The binder covers one face of a long, leucine-rich helix in a GIY-YIG domain-containing protein from Cyanophyceae, together with an adjoining patch of nonpolar and acidic side chains. All statements about binding rest on predicted interfaces: structures and outcomes are computed, not measured.

Target sequence: MLLSSIPSLHITERVKLPKLPGLYFVYTLDHKLLYIGKADNLRTRWNSHHKYQYFIETSMDCRIGYFTFNSIDNLNATIEEFESEPTETIQTNILVTANQLEEVKQELNTLKQQFNDTLSTLVQFGSESIIKKLKNHLPPRGSQQWKPNHDDQRDGINRGSLAKHFGFNTVKDLEDAASLFDIDPIKYLEELSGWKYYPAGENNPSPKFKSQ

The starting design is a two-helix minibinder of 70 residues: NEILEELRFLKRQFRILLRQLRFLLKKVKKSGGKNSEEKIEEIEEVIEDTEKNEKKSEILIKIAEEIEKQ

A model of the two together, with the target as the first chain:
Amino acid sequence: MLLSSIPSLHITERVKLPKLPGLYFVYTLDHKLLYIGKADNLRTRWNSHHKYQYFIETSMDCRIGYFTFNSIDNLNATIEEFESEPTETIQTNILVTANQLEEVKQELNTLKQQFNDTLSTLVQFGSESIIKKLKNHLPPRGSQQWKPNHDDQRDGINRGSLAKHFGFNTVKDLEDAASLFDIDPIKYLEELSGWKYYPAGENNPSPKFKSQ
Amino acid sequence: NEILEELRFLKRQFRILLRQLRFLLKKVKKSGGKNSEEKIEEIEEVIEDTEKNEKKSEILIKIAEEIEKQ
Repeated sequence: MLLSSIPSLHITERVKLPKLPGLYFVYTLDHKLLYIGKADNLRTRWNSHHKYQYFIETSMDCRIGYFTFNSIDNLNATIEEFESEPTETIQTNILVTANQLEEVKQELNTLKQQFNDTLSTLVQFGSESIIKKLKNHLPPRGSQQWKPNHDDQRDGINRGSLAKHFGFNTVKDLEDAASLFDIDPIKYLEELSGWKYYPAGENNPSPKFKSQ
Repeated sequence: NEILEELRFLKRQFRILLRQLRFLLKKVKKSGGKNSEEKIEEIEEVIEDTEKNEKKSEILIKIAEEIEKQ
């Protein structure tokens, strides 16, 4: 779970916290976690929080991330699932998990840079004729994922339409490209899209690619 | 979950790039130019590095999936 993916408020907006039981996280704008706590009522807890002055002296732009629960019993049951550990150990494990996610984010950014460097090497060593043949399959630098529309997400997408998203105007163009790389055209589209092929008659009146 | 989707996308991009690099290597080997042996070695190193990065992306996917289960 990422700190950026949970509801949060600027620390000066603490009066807007829900009047519900919850877990809360105080962190800096660059997502350094400062404190983890629980409360039977998040709003009341933050009316006069004993560490408030410390947080604002550490960073004026601290945020409070939070999870709410329908009842105190649900909050306590959730805490007990991490059970037999002292409260300090539970807080440490959450901090370690949050730091692991930030490390994964840093490694992802490093991998993106290495991809772009490798793509530059491909272009540097390719002849114009080879690059022309590969051009429809080279991802642009910083390329965006293919984004299926709502109907395709619901129903799946046929081979021809999916191939057009990747620059193949005809099925023959797809087959020629796949042959160039010694791969089955269907498996090639599965690699490009991340979607799986389903032949006709096994859940579909016609063959489709569907999201997993 | 945005990070997990980005990792999966990047892993697929590495697989595609590996196919393109292997095709390039095949063409350079066929052409047999004067400096082809140096080119071949450099492309083979890049392929090896790219294979390591694809594997690293798979490891990161597994770590992110385990974190999401928590």

Each candidate is made from, and compared with, the best design so far, called the template.

## I67->M

Binder I67, near the end of the second helix, rests against target Q100 and L101. Its mutation to methionine is predicted to be deleterious. The candidate has no reliable placement on the target, perhaps because a flexible side chain supports this end less well than compact isoleucine.

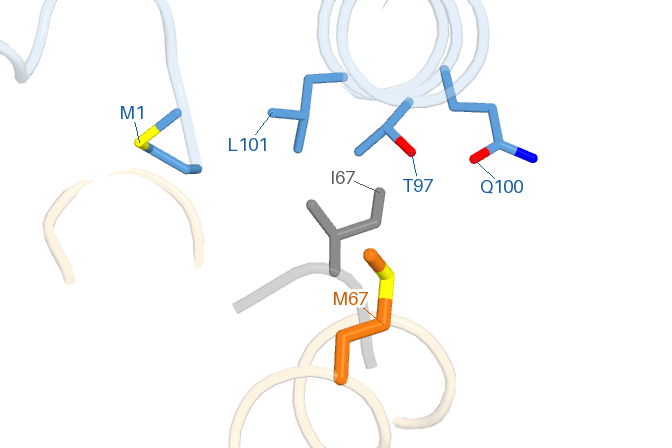
I67->M overlaid on the template's pose near target T97, Q100 and L101, with the old side chain gray, the new one orange and target residues blue. The close-ups each come from a single predicted structure, whose polar contacts are dashed; the text follows the consensus of the predictions, so the two can differ.

## L24->H

L24->H replaces a leucine in the binder's first helix that touches target L122 and F125. The change is predicted to be deleterious. No dependable pose emerges, and polar histidine is probably a poor partner for these hydrophobic residues.

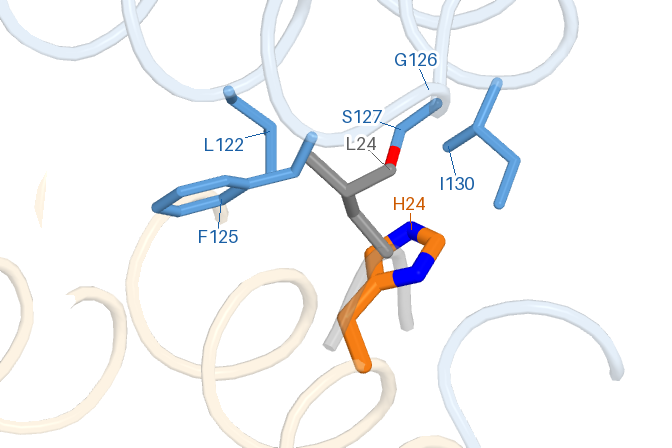
L24->H beside target L122, F125 and I130.

## F14->V and L24->M

This candidate combines F14->V, where the binder meets target L111 and F115, with L24->M, facing target L122 and F125. The pair is predicted to be strongly deleterious, and its binding mode is uncertain. Valine may leave a cavity where the ring sits, but the two mutations' effects cannot be separated.

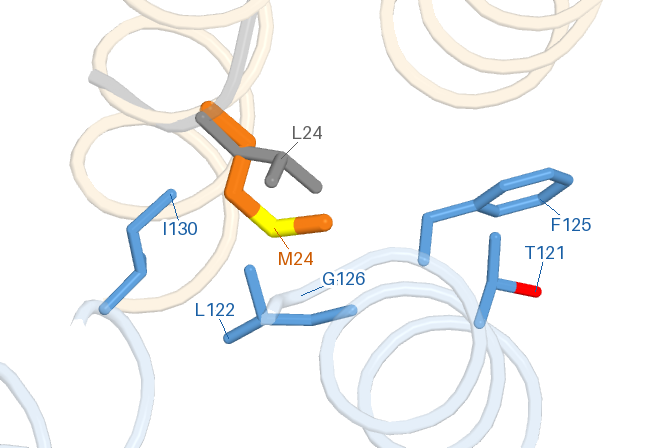
L24->M overlaid on the template's pose, with target L122, F125 and I130.

## E42->W

In the binder's second helix, E42 lies against target F125. Tryptophan here is predicted to be neutral, so the template is retained. W42 reaches target T121 as well as F125, but binder Q20, L24 and V46 lose their respective contacts with target L122, F125 and T121. The gain and the losses plausibly cancel.

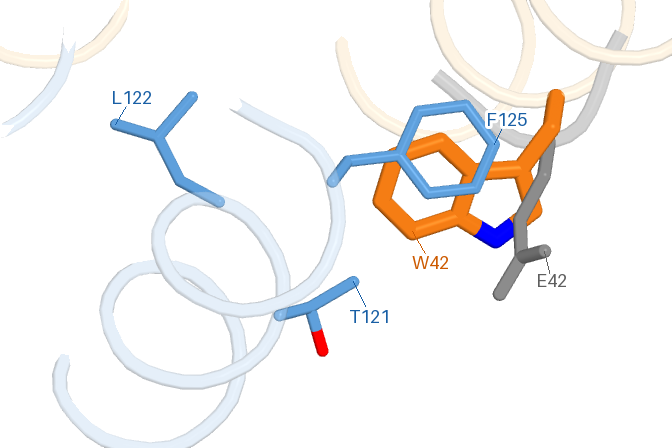
E42->W with target T121, L122 and F125.

## Q13->G and F23->Y

Q13->G removes a binder side chain that touches target F115, while F23->Y adds a hydroxyl to a ring set among target I130, L134, L180 and F181. Together they are predicted to be deleterious. The new contacts cannot be assigned; glycine may destabilize the helix, although it is not tested alone.

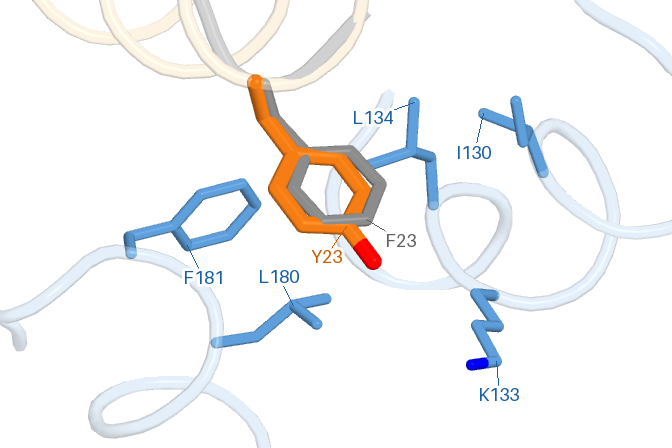
F23->Y overlaid on the template's pose among target I130, L134, L180 and F181.

## R19->W

Binder R19 lies along target F181 and I183 and forms a salt bridge with target E191. Exchanging it for tryptophan is predicted to be neutral, and the mutation is not kept. The binder adopts a different pose in which W19 has no consistent partner, so the tie says little about arginine's value in the original arrangement.

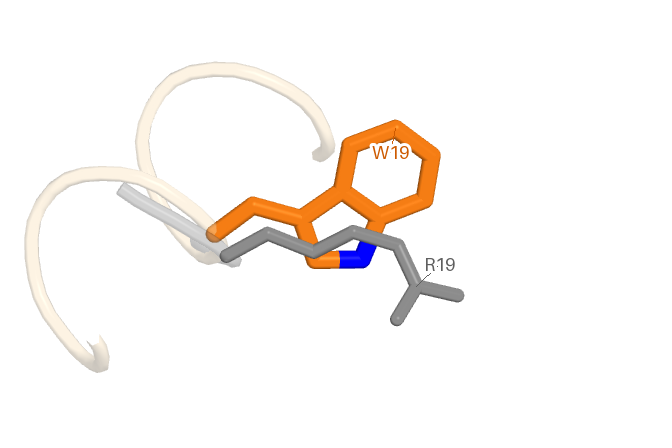
R19->W, with the old binder overlaid on the new pose.

## Q13->V

Q13->V alters the binder glutamine next to target F115. The predicted effect is strongly deleterious, leaving no trustworthy pose. Valine, like glycine, is shorter than glutamine, lacks its amide and favors helices less, and any of these differences could matter.

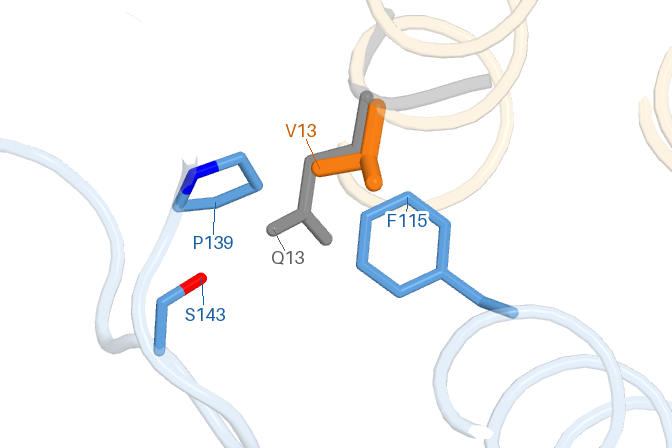
Q13->V overlaid on the template's pose near target F115, P139 and S143.

## R12->Y

Binder R12 contacts target S193 and G194. Tyrosine in its place is predicted to be deleterious. The complex is not modelled with confidence, but a rigid ring may suit this polar edge less well than flexible, charged arginine.

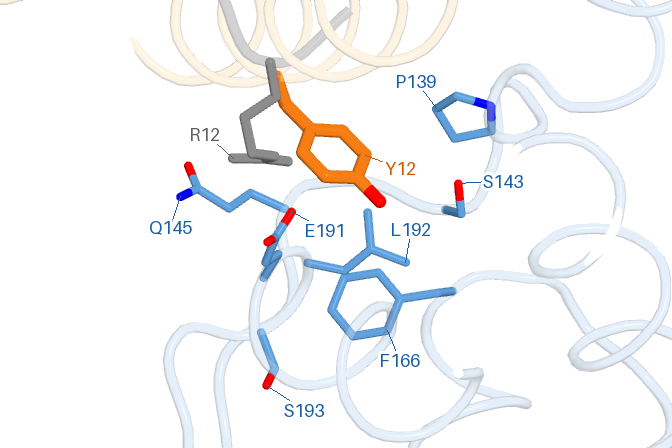
R12->Y near target E191, L192 and S193.

## I3->L and F23->Y

I3->L changes the binder residue touching target K105, and F23->Y changes the ring facing target I130, L134, L180 and F181. This combination is predicted to be beneficial and becomes the template. L3 now meets target V104, while Y23 keeps the ring's partners except F181. Leucine may fit the long target helix better, but neither mutation is isolated. The earlier pairing with Q13->G shows only that Y23 does not guarantee a gain.

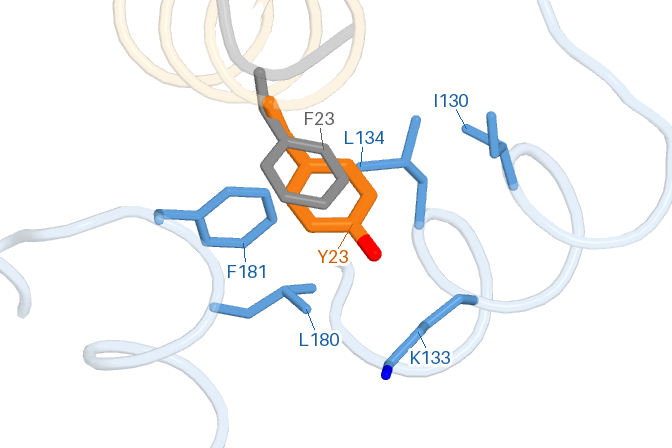
F23->Y among target I130, L134, L180 and F181.

## L24->G

In the new template, binder L24 touches target L122, F125 and I130. Reducing it to glycine is predicted to be strongly deleterious. No credible pose remains, probably because glycine both strips away hydrophobic contact and loosens the helix.

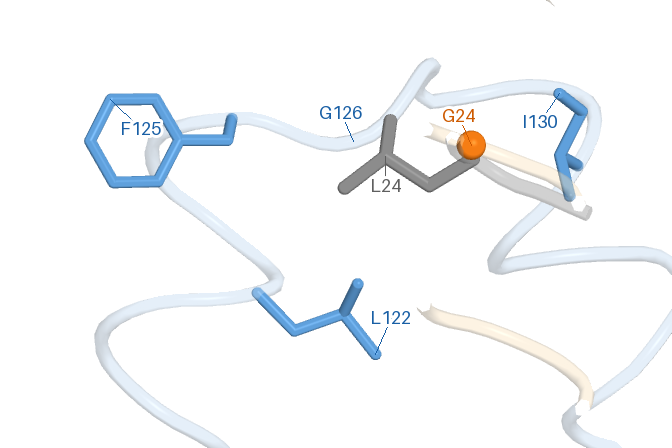
L24->G beside target L122, F125 and I130.

## L21->S

L21->S puts a small polar residue where the binder's leucine meets target L122. It is predicted to be deleterious. S21 still touches L122, as binder L17 and V46 now do, but binder Q20 loses that contact and binder L10 parts from target F115. The rearranged packing apparently fails to replace leucine's nonpolar bulk.

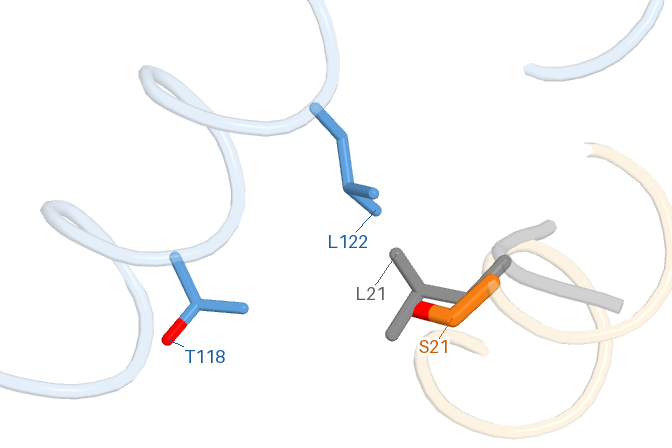
L21->S with target T118 and L122.

## K55->E

Binder K55, in the second helix, makes no persistent contact with the target. Reversing its charge is predicted to be beneficial, and K55->E joins the template. E55 likewise has no regular partner, and binder Q20 loses contact with target F181. The contacts do not explain the gain, though altered charge balance within the binder is one possibility.

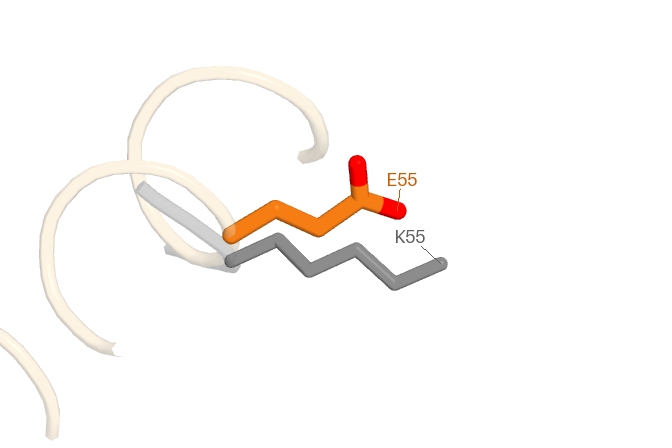
K55->E, with no target residue close enough to draw.

## L24->I

L24->I moves the branch point of the binder side chain lying against target L122, F125 and I130. The mutation is predicted to be beneficial and is carried forward. I24 keeps target L122 and F125 and trades I130 for L134. Binder Q20 regains target F181, and binder L21 and V46 both reach target F125. Set against histidine and glycine, this suggests that the site prefers hydrophobic bulk, with isoleucine's shape fitting better than leucine's.

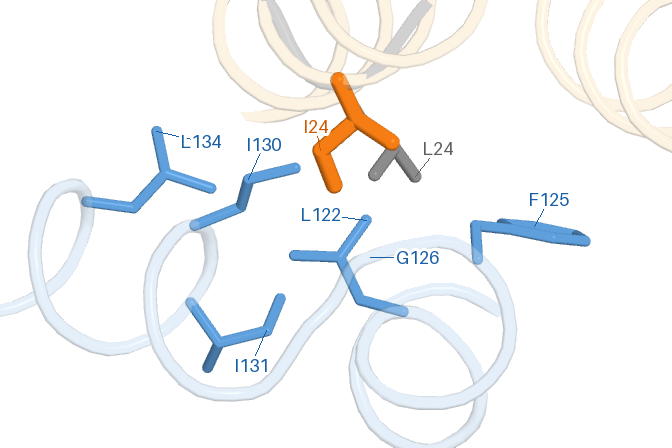
L24->I among target L122, F125, I130 and L134.

## L10->D and T50->S

L10->D replaces a binder leucine nestled among target L111, K112 and F115, and T50->S trims a binder residue that only grazes target T118. The candidate is predicted to be strongly deleterious and cannot be placed reliably. A charge forced into a largely nonpolar site is the likelier cause, although serine may contribute.

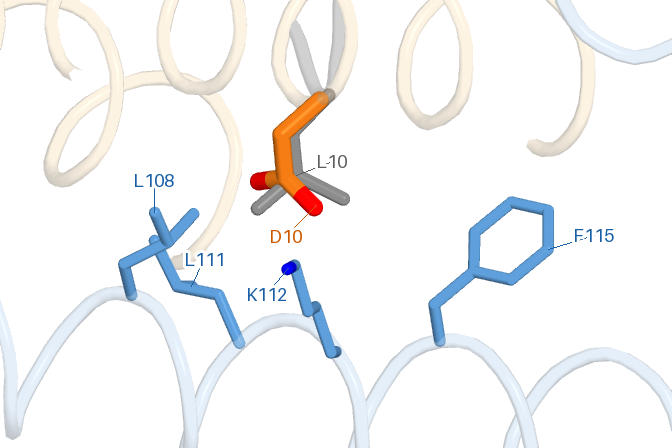
L10->D with target L108, L111, K112 and F115.

## F14->P

Binder F14 sits midway along the first helix, against target L111 and F115. Proline here is predicted to be strongly deleterious, with no convincing bound arrangement. It removes the aromatic ring, as valine does in the earlier pair, and probably also distorts the helix because it cannot donate a backbone hydrogen bond.

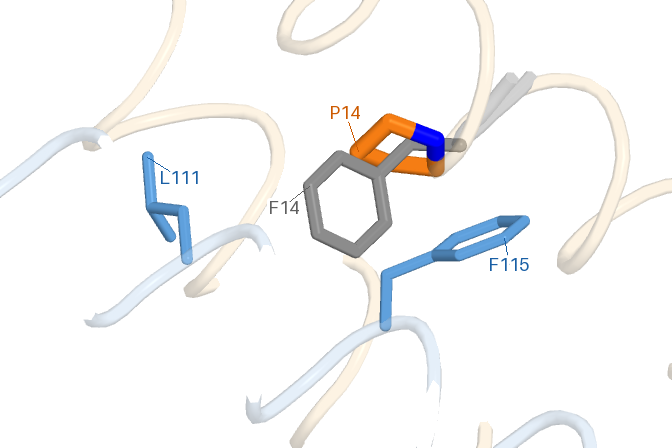
F14->P overlaid on the template's pose beside target L111 and F115.

## What the predictions favor

The best design carries I3->L, F23->Y, L24->I and K55->E. It is predicted to be far better than the start, and its interface is modelled with confidence.

Its sequence is: NELLEELRFLKRQFRILLRQLRYILKKVKKSGGKNSEEKIEEIEEVIEDTEKNEEKSEILIKIAEEIEKQ

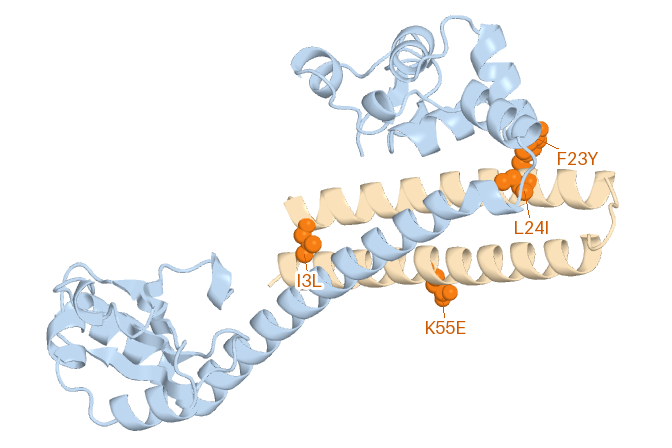
The final complex, with the target pale blue, the binder pale orange and side chains that differ from the start as orange spheres.

The predictions favor a continuous hydrophobic stripe on the binder's first helix. L3, L7, L10, F14, L17 and L21 follow the long target helix from V104 to F125. Beyond them, binder position 23 offers an aromatic ring to target I130, L134, L180 and F181, and position 24 does best with isoleucine among the residues tried. The second helix adds support, with binder I43 and V46 on target F125 and binder I67 on target Q100.

Charged residues border this stripe in the model. Binder E6 pairs with target K112, while binder R15 and R19 meet target E191, binder K26 meets target D182, and binder K56 meets target E107. The predictions also favor keeping binder R12 and Q13, and placing glutamate at position 55, outside the interface. They disfavor polar or undersized replacements in the hydrophobic stripe, and glycine or proline within the first helix.